# Mutational analysis of a minibinder against a retrotransposon gag domain

The target was a retrotransposon gag domain-containing protein from Araneoidea.

Target sequence: MEIFNPPGVMNFSSGNVAESWKRWLQKFNNFLILSEKYRKPDATKIAMLLNFLGDEGVSIYKTFKFQENSETFPSVITKFEEYCILCKNVVFERFKFFSCSQQEGQSVDVYLTQLKTLAASCEFGDQEESLIRDRVVLGVHNRTL

Starting binder sequence: SELLKAFKIRLVNAVNLLGELAPDASEEDVEEAIEEIRRARSYREAERKLIAFGKRFIKDPELAEKLLREEARRIKRELERLARGQ

A model of the two together, with the target as the first chain:
Amino acid sequence: MEIFNPPGVMNFSSGNVAESWKRWLQKFNNFLILSEKYRKPDATKIAMLLNFLGDEGVSIYKTFKFQENSETFPSVITKFEEYCILCKNVVFERFKFFSCSQQEGQSVDVYLTQLKTLAASCEFGDQEESLIRDRVVLGVHNRTL
Amino acid sequence: SELLKAFKIRLVNAVNLLGELAPDASEEDVEEAIEEIRRARSYREAERKLIAFGKRFIKDPELAEKLLREEARRIKRELERLARGQ
């Protein structure tokens, strides 16, 4: 008889939550398979999921709404995946973008490429090109005005 | 409420990430801000604590306030939408 380690507590409050969720869920699913729990009723698998997720996961779960008799193990997993997708770190990419200035000796072309790379993660939508243009003007302020 | 708890989890993540961007913020500064957010009893109080941390440790306090206020409000709307099943 083999004893398989459960996944550790999922941390929803540090790091890249979307990536952490994918890795955590893979470990949890492997645990269910290797412990022969995969075929348990959905209510049991949901209880196991919440137990291993820990307190943050339970708090998040309690915000989910399900139609009568529609709470299944796959549907709970889908809700967590939707939640974790919302945890994109857009604000921090925006901080990096708006704080980015041309360094001494850096060409405008390298600076522009850097701004474009940062902007790709900022979800600026239709304003992306104009915001990059505005930052080039502000960020090259070392030139005589 | 459970939505408030989920909101605070998102804001704690924001503090941890801001700490990575702010070299002047010690681990103790980050932990203090996290505890203040966890003790918050309202969305407005939690938002104020996040903004206070950003204004203290990010070079441009006015930008920090603007972006963090926008992010806190976006997080609340998204959590409310998800809780409604939409």

No experimental measurements were used; all structures and binding effects are computational predictions.

## Nonpolar positions in helices 1 and 4

The first variant, Leu3→Phe/Ile9→Phe, altered the binder's helix 1, where Leu3 touched the target's Thr63 and Ile9 lay against its Phe12, Ser13, Glu56 and Ile60. For binding, the pair was predicted to be strongly detrimental, and the starting design remained the current lead. No reliable complex emerged. An aromatic ring may have been too bulky at either site.

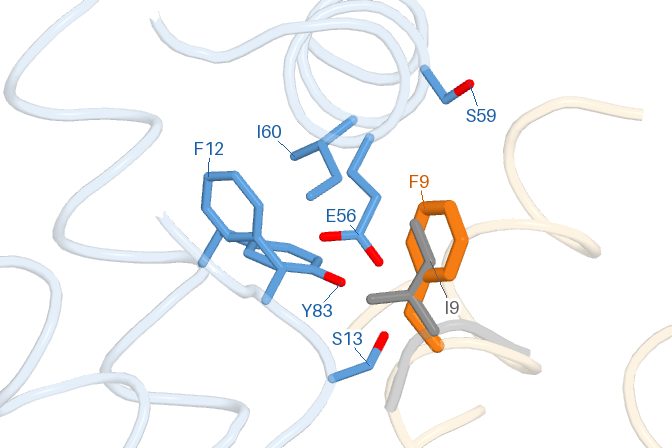
Ile9→Phe near the target's Phe12, Ser13, Glu56 and Ile60, with the old side chain gray, the new one orange and target residues blue. Here and below, any dashes link polar atoms that lie close in one sampled model; the description keeps to bonds found in a majority of the models.

Ala14→Glu/Leu82→Glu replaced an alanine without stable target contacts and a helix 4 leucine that rested on the target's Glu82 and Leu86. The computed verdict was a severely impaired binder. Its position on the target was uncertain. Repulsion from the target's Glu82 is plausible, although the Ala14 mutation may also have contributed.

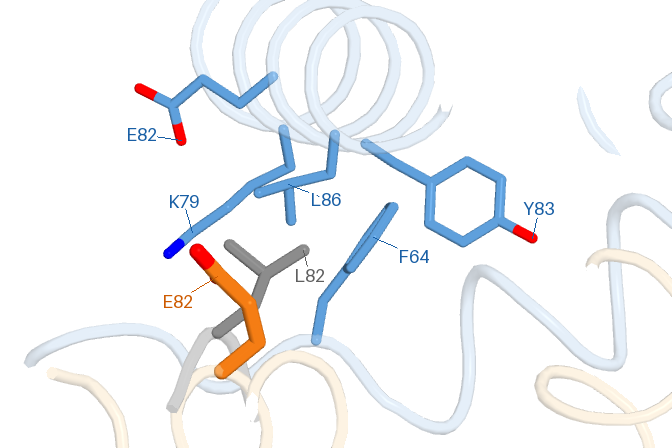
Leu82→Glu with the target's Glu82, Tyr83 and Leu86.

Ile9→Val/Val12→Ile shortened the side chain facing the target's Phe12 and Ile60 and lengthened one touching its Ser13. This variant was predicted to perform far worse than the current lead. Ile12 still met Ser13, but Val9 no longer reached Ile60, suggesting an underfilled hydrophobic site.

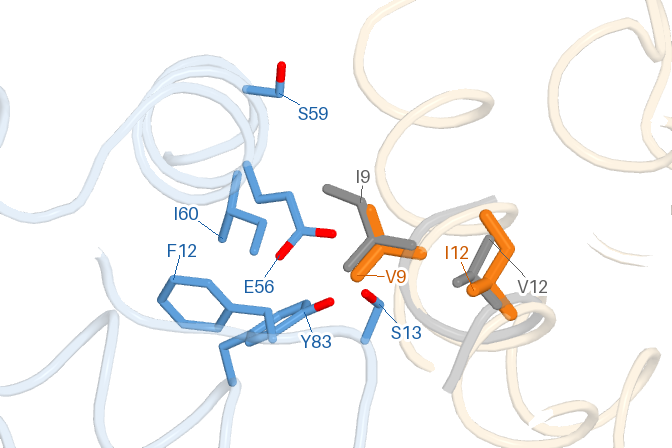
Ile9→Val/Val12→Ile with the target's Phe12, Ser13, Glu56 and Ile60.

Val12→Ser/Leu67→Trp was examined next. The valine had touched the target's Ser13, and the helix 4 leucine its Arg94, Phe95 and Phe98. Predicted binding was greatly diminished, with no dependable docking arrangement. Tryptophan may have crowded the aromatic patch, or serine, a poor helix former, may have unsettled helix 1.

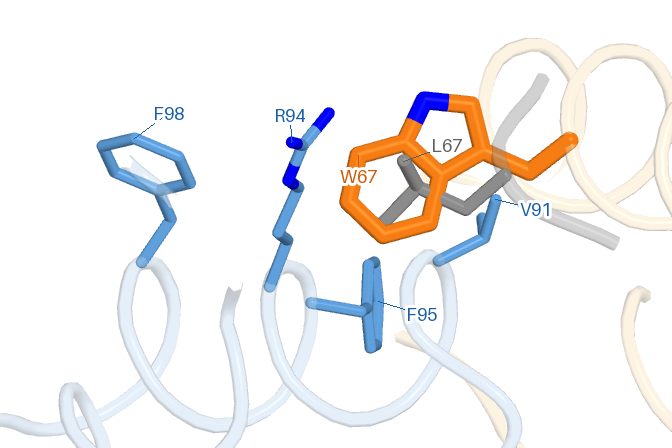
Leu67→Trp with the target's Val91, Arg94, Phe95 and Phe98.

Leu18→His changed a helix 1 residue that leaned on the target's Phe95. In this variant, the modelled interaction was sharply weakened. The binder could not be placed with confidence, probably because a polar imidazole was a poor substitute for leucine on this hydrophobic surface.

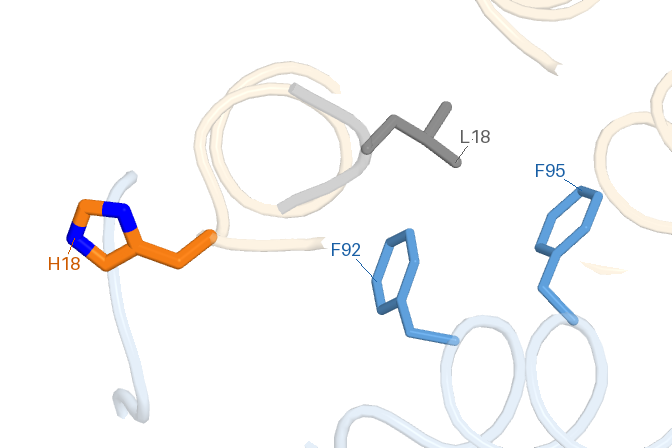
Leu18→His, overlaid on the earlier design's pose, with the target's Phe92 and Phe95.

## Polar positions and their neighbours

Glu71→Asp shortened a helix 4 side chain lying against the target's Val91. The mutation was predicted to be roughly binding-neutral and was not retained. Asp71 kept that contact, while the binder's Ala6 backbone gained a hydrogen bond to the target's Tyr83 and its Leu79 reached the target's Leu86. Either acid apparently fitted.

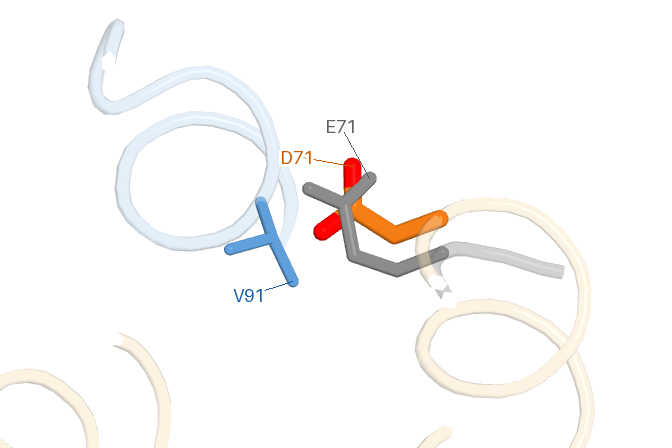
Glu71→Asp with the target's Val91.

Ile9→Ala/Asn16→Leu removed most of the side chain beside the target's Phe12 and Ile60, along with an amide hydrogen-bonded to the target's Ser13 backbone. For binding, the combination was computed to be highly detrimental. No credible complex formed. Alanine would leave a gap and leucine's side chain cannot hydrogen-bond, so either could have been responsible.

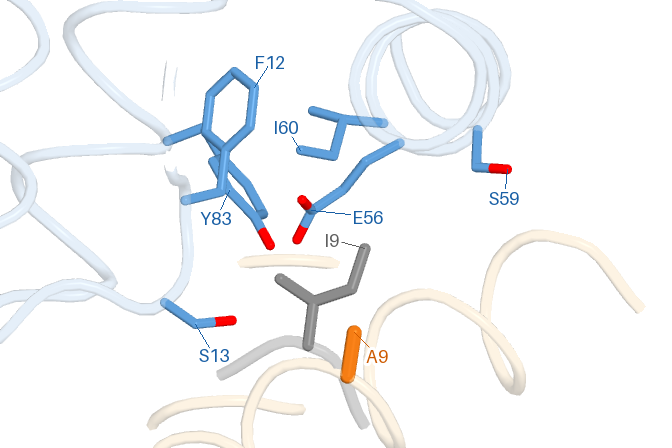
Ile9→Ala with the target's Phe12, Ser13, Glu56 and Ile60.

In Asn13→Gln/Leu18→Lys, the original asparagine had touched the target's Ser13 and Ser14 and hydrogen-bonded to its Ser13 and Gly15 backbone, while the leucine met its Phe95. The predicted verdict was a greatly impaired binder, again without a well-defined pose. Given the histidine result, a charge at position 18 was the likelier cause.

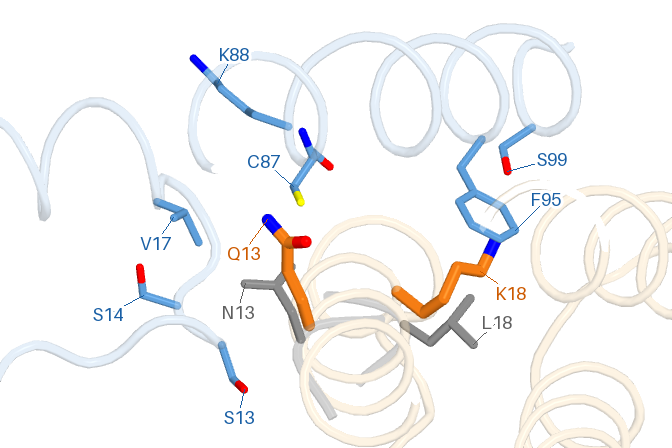
Asn13→Gln/Leu18→Lys with the target's Ser13, Ser14, Val17, Cys87 and Phe95.

## The surface around the target's Phe95

Leu21→Asn/Ile58→Leu altered a helix 1 residue touching the target's Phe92, Phe95 and Lys96, and a loop residue touching Phe95. This variant was predicted to outperform the starting design and became the current lead. Asn21 retained only Phe92, whereas Leu58 met both rings. The binder's Asp60 and Leu63 took up contact with Phe95 as its Leu18 and Ala64 withdrew, and Leu63 also reached the target's Ser99. This repacking may have seated the aromatic patch better, but neither mutation was tested alone.

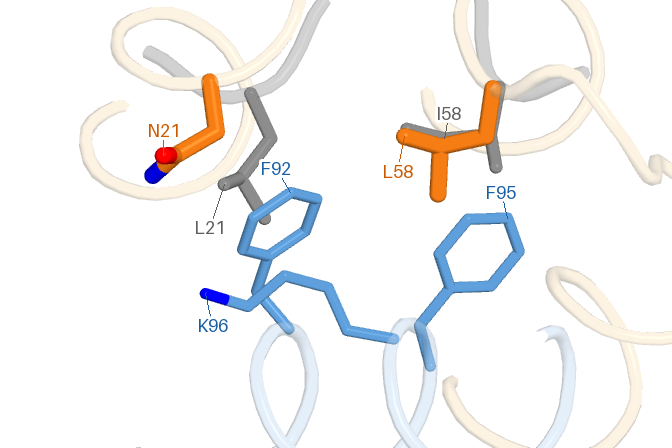
Leu21→Asn/Ile58→Leu with the target's Phe92, Phe95 and Lys96.

## The N-terminal half of helix 1

Ala6→Val enlarged a residue that only grazed the target's Thr63 and Tyr83. Predicted binding was enhanced, and the mutation joined the current lead. Val6 nestled against the target's Ser59, Ile60 and Tyr83, although the binder's Lys5 lost Ser59 and its Leu79 and Leu82 lost Tyr83. The added methyl groups probably filled space that alanine had left empty.

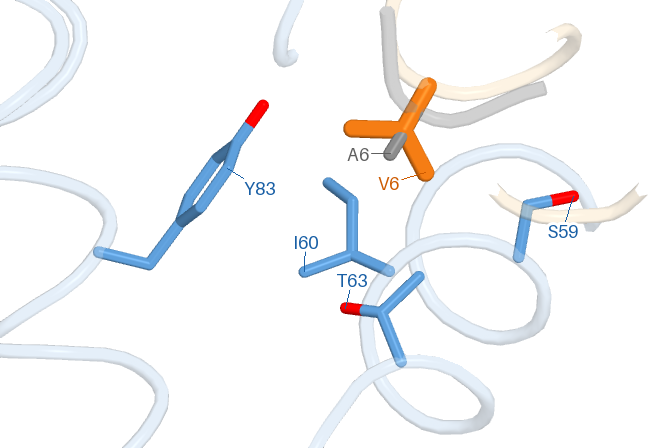
Ala6→Val with the target's Ser59, Ile60, Thr63 and Tyr83.

Glu2→Ala truncated a side chain resting on the target's Lys62. The modelled interaction was essentially preserved, and the current lead stood. Ala2 merely brushed the target's Ser59, Lys62 and Thr63, so the glutamate had apparently contributed little.

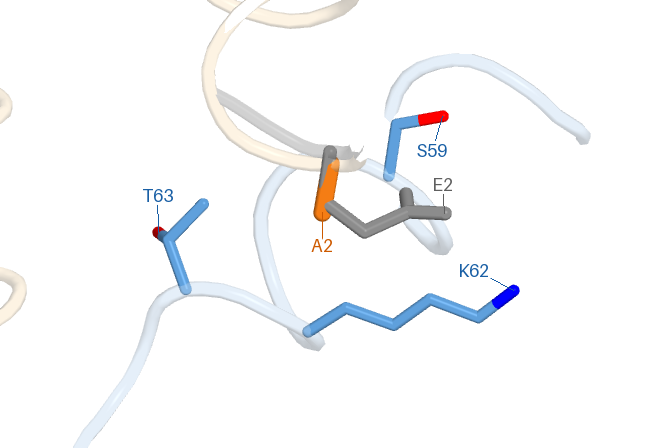
Glu2→Ala with the target's Ser59, Lys62 and Thr63.

Arg10→Gln/Val12→Ile replaced an arginine that hydrogen-bonded to the target's Leu86 backbone and touched its Cys87, together with the valine on its Ser13. The pair was computed to be about binding-neutral and was not adopted. Gln10 instead hydrogen-bonded to the target's Tyr83, and Ile12 stayed on Ser13. The binder's Glu2 gained a hydrogen bond to the target's Ser59, while its Ile9 and Asn13 lost some contacts, so gains may have offset losses. Tolerance of Ile12 here implicated Val9 in the earlier decline, although Ile9 also left the target's Ile60 in this variant, making that lost contact an incomplete explanation.

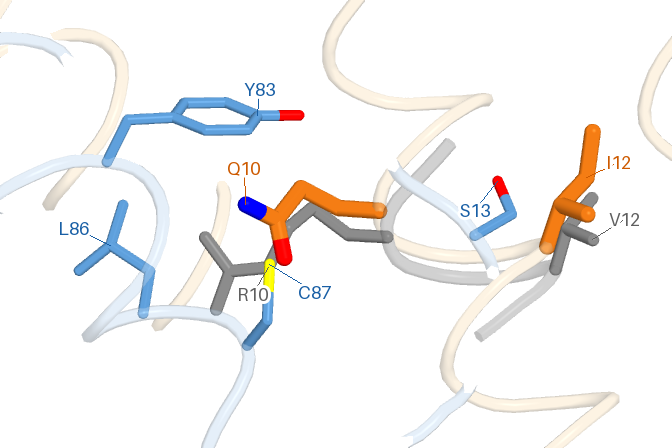
Arg10→Gln/Val12→Ile with the target's Ser13, Tyr83, Leu86 and Cys87.

## Positions facing the target's Leu86, Cys87 and Lys62

Asn13→Gln/Glu78→Gln changed the asparagine bonded to the target's Ser13 and Gly15 backbone and a helix 4 glutamate that scarcely reached its Leu86. For binding, the pair was predicted to be beneficial, and this variant became the current lead. Gln13 touched the target's Ser13 and Val17 and hydrogen-bonded to its Ser14 and Cys87 backbone, while Gln78 lay against Leu86 and bonded to its backbone. The binder's Ile9 backbone and Glu71 gained hydrogen bonds to the target's Ser13 and Asn89, respectively. Glutamine reaches further than asparagine and, unlike glutamate, can donate to a carbonyl, so both mutations may have helped.

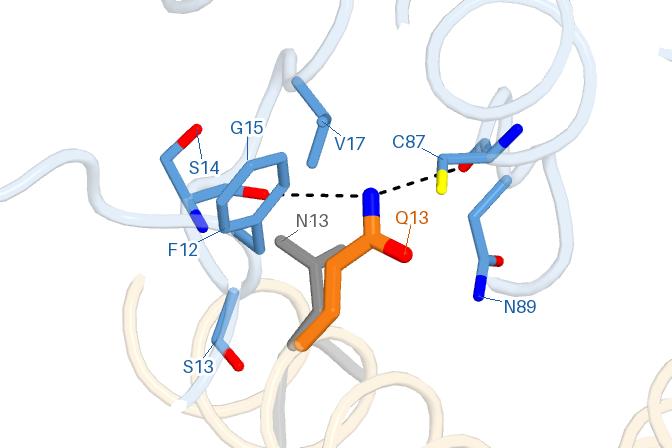
Asn13→Gln with the target's Ser13, Ser14, Gly15, Val17 and Cys87.

Arg10→Ala/Leu68→Tyr removed the arginine on the target's Leu86 and Cys87 and enlarged a helix 4 residue touching its Val91. The computed verdict was an impaired binder, which was set aside. Ala10 made only glancing contact, and Tyr68 remained on Val91. The binder's Arg74 bonded to the target's Leu86 backbone, but its Glu71 and Gln78 lost their hydrogen bonds. A thinner polar network was a plausible cause, though either mutation could have produced it.

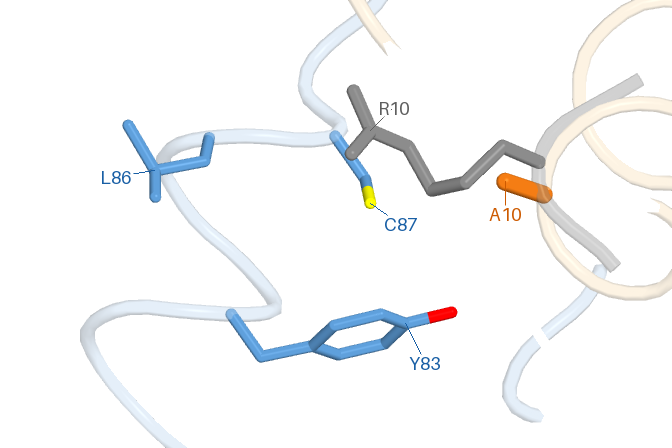
Arg10→Ala with the target's Tyr83, Leu86 and Cys87.

Glu2→Arg reversed the charge beside the target's Lys62. This variant was predicted to perform on par with the current lead, which was kept. Arg2 still touched Lys62, though the binder's Gln78 lost its hydrogen bond. As with alanine, the result suggested that charge mattered little here.

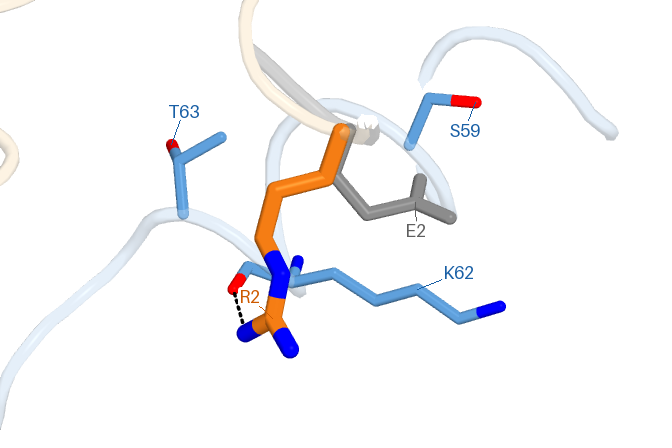
Glu2→Arg with the target's Ser59, Lys62 and Thr63.

Arg10→Leu/Ala64→Val replaced the arginine bonded to the target's Leu86 backbone and a helix 4 alanine at the fringe of its Phe95. Predicted binding was markedly diminished, and the variant was discarded. Leu10 met the target's Tyr83 and Cys87 and Val64 met Phe95, but the binder's Asp60 left Phe95, and its Gln13 and Glu71 lost their bonds to the target's Cys87 and Asn89. Position 10 may need a hydrogen-bond donor, as arginine and glutamine both provided, although crowding by Val64 could not be excluded.

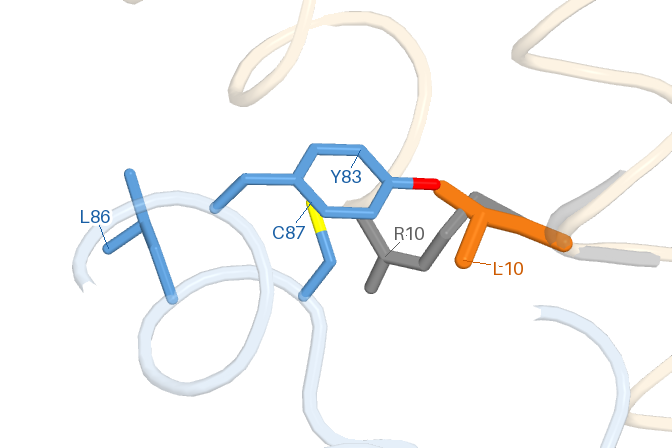
Arg10→Leu with the target's Tyr83, Leu86 and Cys87.

## The interface as a whole

The best design carried Ala6→Val/Asn13→Gln/Leu21→Asn/Ile58→Leu/Glu78→Gln. It had a confidently modelled interface and was predicted to bind far better than the starting design.

Final binder sequence: SELLKVFKIRLVQAVNLLGENAPDASEEDVEEAIEEIRRARSYREAERKLIAFGKRFLKDPELAEKLLREEARRIKRQLERLARGQ

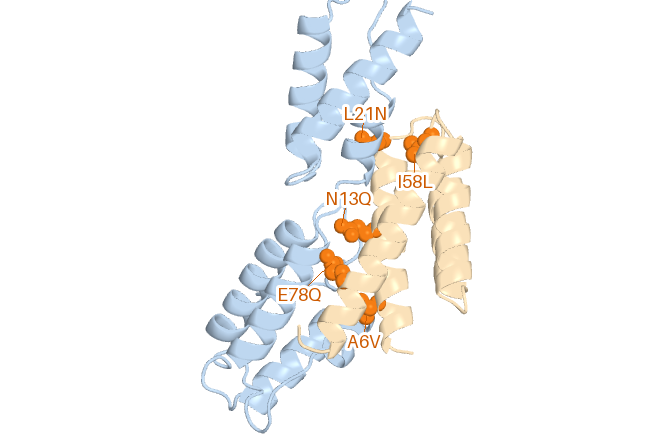
The final complex, with the target pale blue, the binder pale orange and side chains differing from the start as orange spheres.

The predictions favoured aliphatic side chains of closely matched size at the target's hydrophobic sites. The binder's Val6 and Ile9 covered the region around the target's Phe12, Ile60 and Tyr83, while its Leu18, Leu58, Leu63, Leu67 and Leu68 covered the surface from Val91 to Phe98. Between these sites, the models favoured hydrogen-bond donors at binder positions 10, 13, 16 and 78, directed at the target's backbone at Ser13, Ser14, Leu86 and Cys87. Binder position 2 tolerated varied chemistry, position 12 took valine or isoleucine, and position 71 took either acid when tested in the starting design.

The clearest predicted liability was a polar or charged residue at binder position 18. Resizing Ile9, removing the donor at 10 or 16, adding bulk at 3, 64, 67 or 68, and introducing serine at 12 or acids at 14 and 82 also appeared unfavourable, although that evidence came only from paired mutations.